Side-chain preferences of a minibinder against shikimate kinase

The target was shikimate kinase from a Clostridiaceae bacterium, an enzyme of the pathway leading to the aromatic amino acids. Its site was a patch of helices and connecting loops, where hydrophobic side chains lay among polar and charged ones. All structures and changes in binding described here were computed, and none was measured.

Target sequence: MTNGRKIEVFHNPALQNARRKAPFVNIALIGMPGSGKSTIGRGLARRMDGWRSVDTDELLTLRAGQTLENLNRFLLPEAFLDIEEATILDLNGRGNIWSTGGSVIYRSGAMEHLRELALLIYLEVDYEVLAQRVGNPAHRGVVLPNGQSFEKLYAERTPLYREFADLTINTSSLTARTTVDELLPHLNRLV

Starting binder, 65 residues: MDKKQLKKLEEKLKGMTKEELKEMLADFLKNKFGFEDVSESDFDGFNPEELRKFYIFLFTFFFKR

Predicted structure:
Amino acid sequence: MTNGRKIEVFHNPALQNARRKAPFVNIALIGMPGSGKSTIGRGLARRMDGWRSVDTDELLTLRAGQTLENLNRFLLPEAFLDIEEATILDLNGRGNIWSTGGSVIYRSGAMEHLRELALLIYLEVDYEVLAQRVGNPAHRGVVLPNGQSFEKLYAERTPLYREFADLTINTSSLTARTTVDELLPHLNRLV
Amino acid sequence: MDKKQLKKLEEKLKGMTKEELKEMLADFLKNKFGFEDVSESDFDGFNPEELRKFYIFLFTFFFKR
Repeated sequence: MTNGRKIEVFHNPALQNARRKAPFVNIALIGMPGSGKSTIGRGLARRMDGWRSVDTDELLTLRAGQTLENLNRFLLPEAFLDIEEATILDLNGRGNIWSTGGSVIYRSGAMEHLRELALLIYLEVDYEVLAQRVGNPAHRGVVLPNGQSFEKLYAERTPLYREFADLTINTSSLTARTTVDELLPHLNRLV
Repeated sequence: MDKKQLKKLEEKLKGMTKEELKEMLADFLKNKFGFEDVSESDFDGFNPEELRKFYIFLFTFFFKR
């Protein structure tokens, strides 16, 4: 357990919507590659009776019959985003914790669909911590077009994640387990 | 694409050799998606079912553009 640090959970008042009130029947985790979305999603599901963890990149790759690495290798970025958006638009049901791909925030239709169905949680990680976890971005299916550094990608994406999120939690000094422990009291009031 | 057309495509693909499938998929990626650096050898590690599944996915997903 990380001692001495108060975990900031930020409720985004700009995204408050009269239609989007508790209880939420799904949760969507958003954030950079390496932020722990799938691990934390599975941890939450183990602690929340009747909930299940679903990795949307796994749905996408199963549908396409290809790995993310191959899809990014063989498709232009816009074609990949089309496939990703279609995968998100097919999401439905209740009791799901969706761990989403890092590029989902580039398609507003996908994000609006997620907002209609789920509480959005941004798993924020400081760049230095994230860079250490990721190592080689290409191995995690991160596209760095035109020689863009991972740091530049981080700077581009993080304002968008925070803008879309209902809740933000910085997990830089947390483990997956302690992140789950911290989230559960907030979720008990919201789901 | 309607279900009848999809079934005809599936039957056509089942009749193709691995080498024919690789050529078709490489050409499809170049001509429909503009991926100029793809070659048939990029698919040497795929079995025919994987090649058919990927082609069908790309074709059906993007056919209605």

The starting interface was largely aromatic. Binder residues L29, F35, V38, D42 and F43 gathered around target F74, with D42 also forming a salt bridge to target R73. Binder F33 met target L75, and binder F46 met target Q66. The binder's third helix laid K53, F54, F57, F61 and F62 across a surface running from target G65 to A86. Each design was made from the best one so far, called the template.

Incorporating F54->T + F61->Y + F62->Y was predicted to reduce affinity. Binder F54 had rested against target Q66, L71 and F74, while F61 and F62 flanked target I83. The variant could not be placed reliably on the target. Both the smaller side chain at 54 and the added hydroxyls may have disturbed hydrophobic contacts.

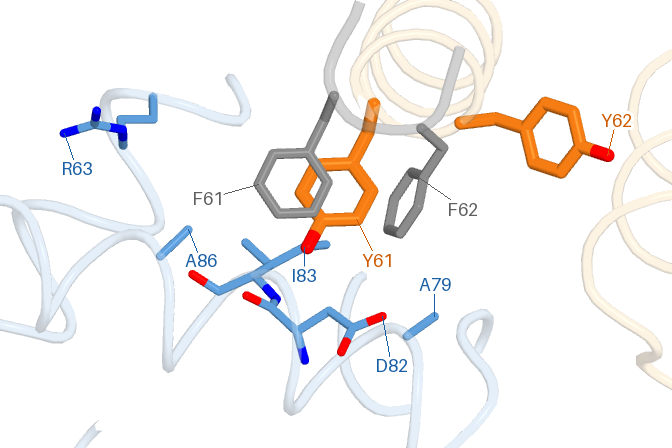
Close-up of F61->Y + F62->Y with target A79, D82, I83 and A86, showing old side chains in gray, new ones in orange and target residues in blue. In every panel, a dashed line is a polar contact in that particular model; the discussion ignores those that don't recur across predictions.

When D42->E + F43->Y was introduced, modelled binding weakened. Glutamate kept the charge that had paired with target R73 but lengthened its reach, and tyrosine added a hydroxyl to a ring touching target F74. No dependable binding arrangement emerged, and the two effects could not be separated.

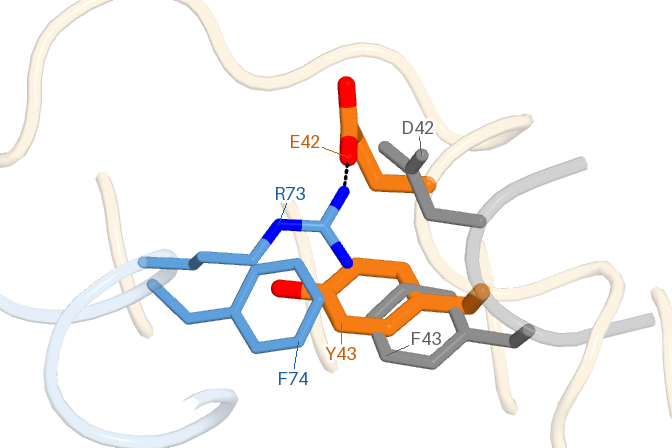
Close-up of D42->E + F43->Y with target R73 and F74.

The D42->Y variant looked like a worse binder than the template in the prediction. Its position on the target was uncertain, but tyrosine could not have kept the salt bridge to target R73, and its bulk may have crowded target F74.

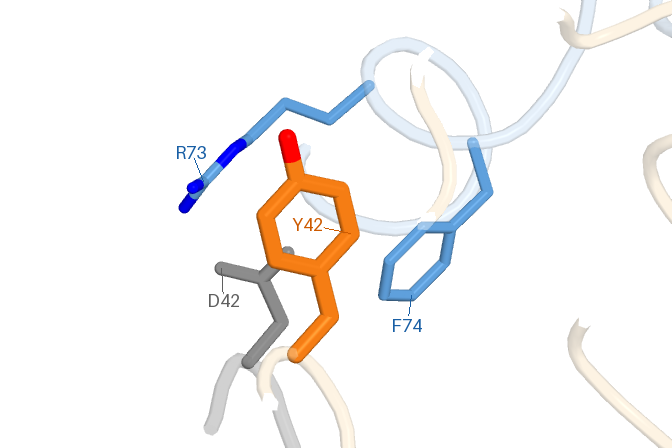
Close-up of D42->Y with target R73 and F74.

As a variant of the template, D42->Q + F43->W + F61->M was a weaker predicted binder. It removed the charge facing target R73, enlarged a ring beside target F74 and put a flexible chain in place of the ring over target D82, I83 and A86. The modelled complex was too uncertain to implicate any one edit.

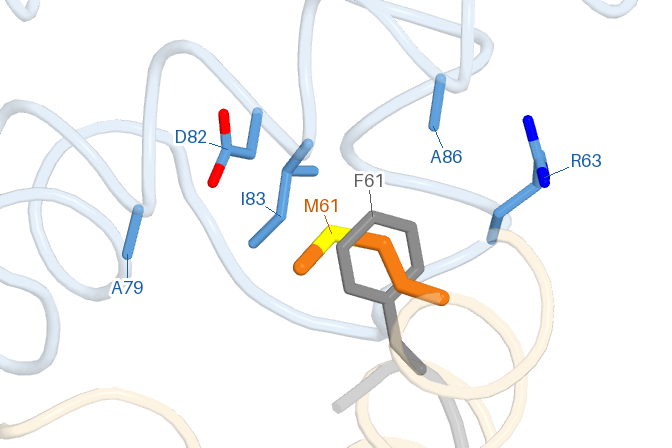
Close-up of F61->M with target R63, A79, D82, I83 and A86.

Compared with the template, the binder carrying F57->Y showed a loss of computed affinity. Binder F57 had lain against target R63, A64 and I83. The new contacts could not be established, though burying a hydroxyl there without a hydrogen-bond partner would plausibly be costly.

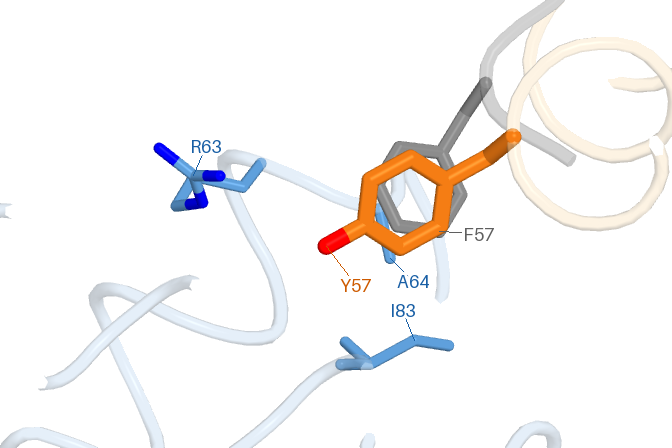
Close-up of F57->Y with target R63, A64 and I83.

With F54->M + L58->Q, binding was expected to be poorer. The edits removed the ring beside target L71 and F74 and made polar a residue that had only grazed target L75. No trustworthy placement was found, so a loss of hydrophobic contact remained only a possible cause.

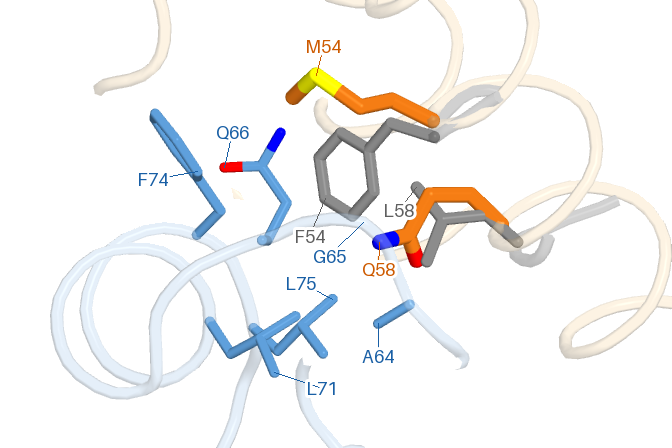
Close-up of F54->M + L58->Q, laid onto the earlier design's pose, with target A64, Q66, L71, F74 and L75.

Incorporating F62->V left predicted affinity about the same. Valine gave up the ring's contacts with target A79 and I83, while binder K64 gained a salt bridge to target D90. Either the ring contributed little or the new pairing offset its loss. The template kept F62.

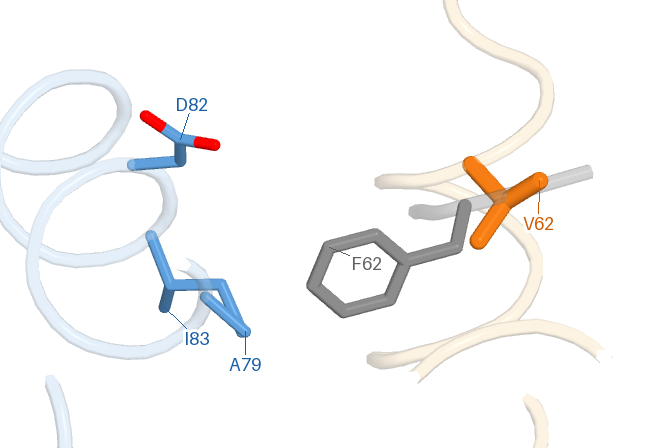
Close-up of F62->V with target A79, D82 and I83.

When F61->K was introduced, predicted binding weakened. Lysine might in principle have paired with target D82, but the variant found no convincing position on the target. The ring had also covered target I83 and A86, nonpolar residues that probably suited a charged side chain poorly.

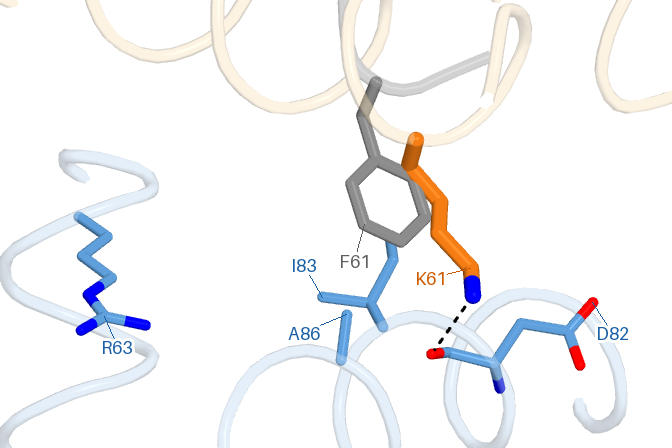
Close-up of F61->K with target R63, D82, I83 and A86.

The K53->H variant looked like a better binder than the template in the prediction. Histidine kept lysine's contact with target G65 and added a hydrogen bond to the backbone of target R63, while binder F35 traded target R73 for L75. The short, rigid ring probably held a polar group where the backbone could use it. This design became the template.

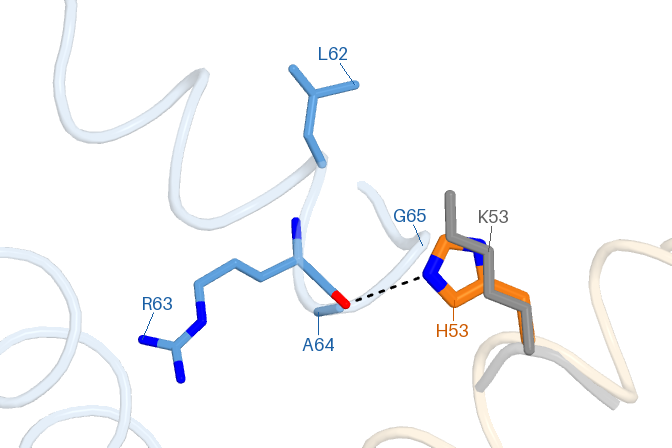
Close-up of K53->H with target L62, R63, A64 and G65.

As a variant of this template, F46->T + H53->I was a weaker predicted binder. Threonine only brushed target Q66, where the ring had made firm contact. Isoleucine lost the hydrogen bond to target R63 and sat loosely near G65. Either loss could have accounted for the result.

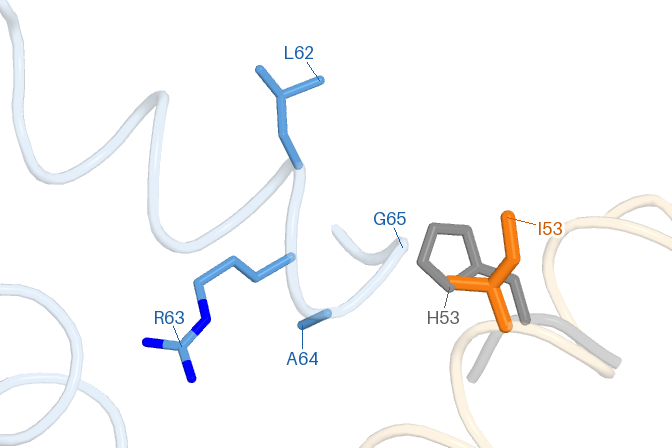
Close-up of H53->I with target L62, R63, A64 and G65.

Relative to the template, the binder carrying F46->G + E50->Q showed a loss of modelled affinity. Glycine gave up the contact with target Q66, and binder V38 slipped away from target F74. Position 50 made no lasting contact in either form, so a bare, more flexible loop at 46 was the likelier, though untested, cause.

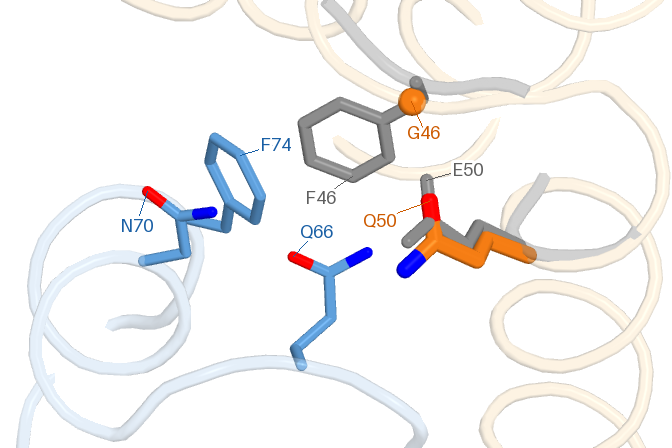
Close-up of F46->G + E50->Q with target Q66, N70 and F74.

With F43->A + F54->W, binding was expected to be far poorer. Both phenylalanines had touched target F74, and the variant could not be positioned with any certainty. Alanine may have left a gap, and tryptophan may have been too large for the space beside target Q66 and L71.

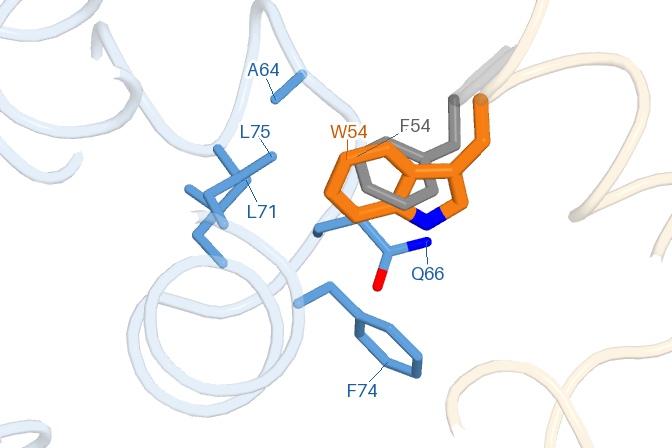
Close-up of F54->W with target A64, Q66, L71, F74 and L75.

Incorporating D2->T + F35->N + F46->L was predicted to boost affinity greatly. Binder F35 had leaned on target F74, L75 and L76; asparagine stayed against L76 and hydrogen-bonded to the backbone of F74. Leucine at 46 kept target Q66 and also reached F74, while position 2 stayed out of the interface. Binder L29 and V38 lost contact with target F74, and the D42 salt bridge disappeared. The new hydrogen bond and the leucine's fit may have outweighed these losses, although no edit was tested alone. All three were carried into the new template.

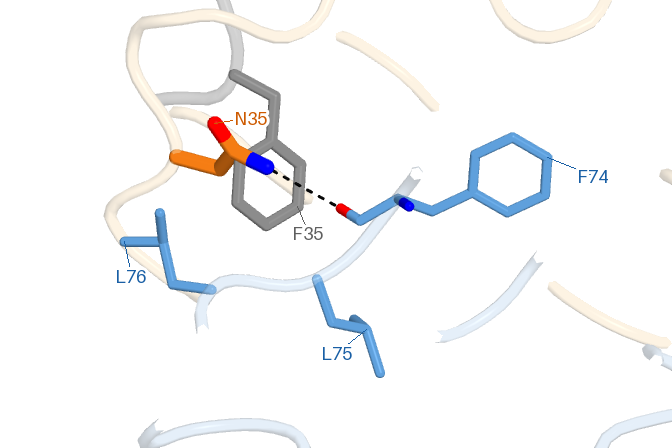
Close-up of F35->N with target F74, L75 and L76.

When F54->Y was introduced, computed binding weakened sharply. Tyrosine touched target A64, Q66, L71 and F74, just as phenylalanine had. Binder D42 regained its salt bridge, and binder L46 lost target F74. These shifts hardly explained so large a drop, but the hydroxyl may have been poorly accommodated in a snug site.

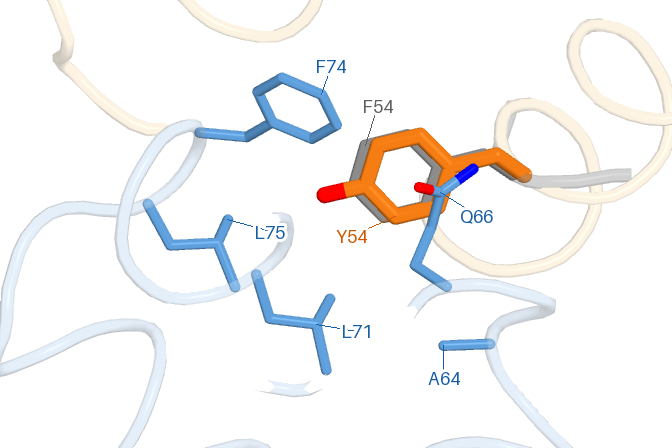
Close-up of F54->Y with target A64, Q66, L71, F74 and L75.

The F43->V variant looked like a far worse binder than the template in the prediction. Valine still touched target F74, the D42 salt bridge returned, and binder L29 and F62 regained target F74 and A79, respectively. The contacts therefore did not explain the loss. The phenyl ring may have covered F74 better or supported the binder's own loop.

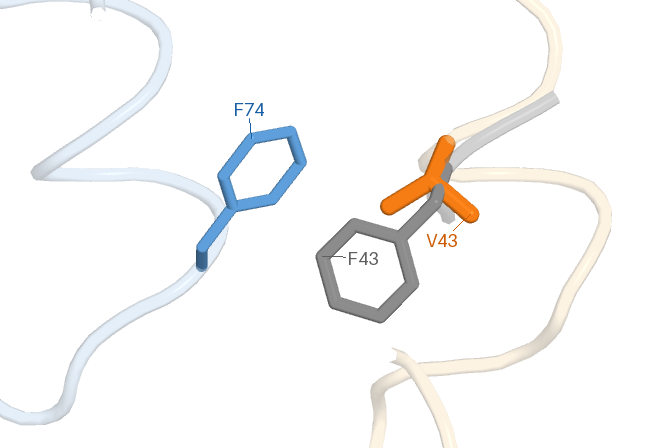
Close-up of F43->V with target F74.

As a variant of the template, E50->D was a weaker predicted binder. Both acids only skimmed target Q66, but binder N35 lost target L76, and binder L46 lost target Q66 and F74. Binder F61 and F62 gained contacts elsewhere, suggesting that the shorter side chain shifted the binder at the expense of its loop.

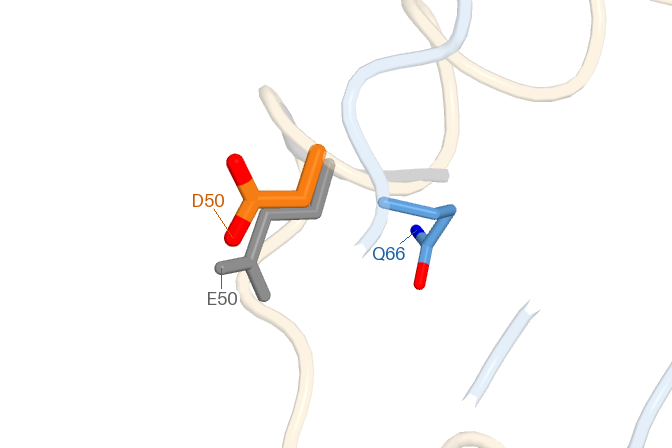
Close-up of E50->D with target Q66.

Compared with the template, the binder carrying K32->A + V38->I showed a gain in predicted affinity. Isoleucine reached target F74, with which valine had no longer kept contact, while position 32 made no lasting contact before or after. The extra methyl group offered a plausible explanation, though an effect of alanine on the binder's helix could not be excluded. Both edits were kept.

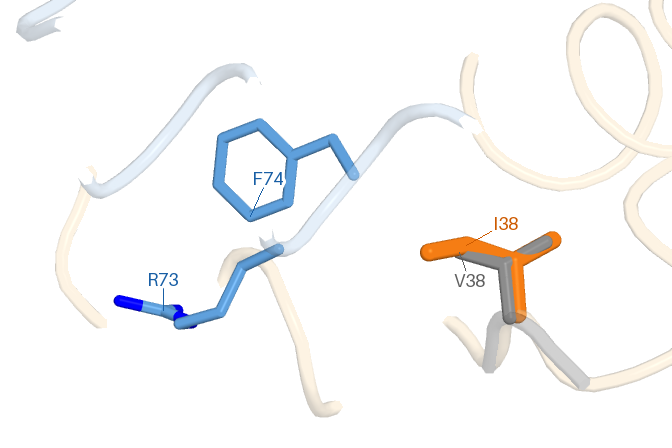
Close-up of V38->I with target R73 and F74.

This design, carrying D2->T + K32->A + F35->N + V38->I + F46->L + K53->H, was the best overall. Its predicted binding was far better than that of the starting binder, and its interface was modelled with confidence.

Final binder: MTKKQLKKLEEKLKGMTKEELKEMLADFLKNAFGNEDISESDFDGLNPEELRHFYIFLFTFFFKR

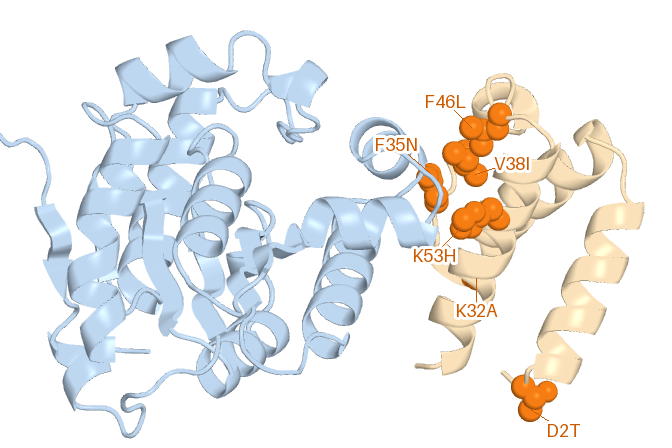
The whole final complex, with the target in pale blue, the binder in pale orange and side chains that differ from the start as orange spheres.

The predictions favored a binder that enclosed target F74 in hydrophobic side chains: isoleucine at 38, leucine at 46 and phenylalanine at 43 and 54. They also favored phenylalanine at binder positions 57 and 61, over target A64, I83 and A86. At the margins, the preferred side chains were compact and polar, with binder H53 and N35 hydrogen-bonding to the backbone of target R63 and F74, respectively. The evidence for positions 35, 38 and 46 came only from combined edits. Binder D42 was best retained, although it ended with a backbone hydrogen bond to target R73 in place of its salt bridge, whereas position 62 tolerated valine.

The single edits that the predictions disfavored were tyrosine at binder positions 42, 54 or 57, valine at 43, lysine at 61 and aspartate at 50. Designs with glycine or threonine at 46 also fared worse, though each carried a second edit. Overall, the models favored unmodified phenyl rings on the hydrophobic centre of the site and hydrogen bonds to the backbone at its edges.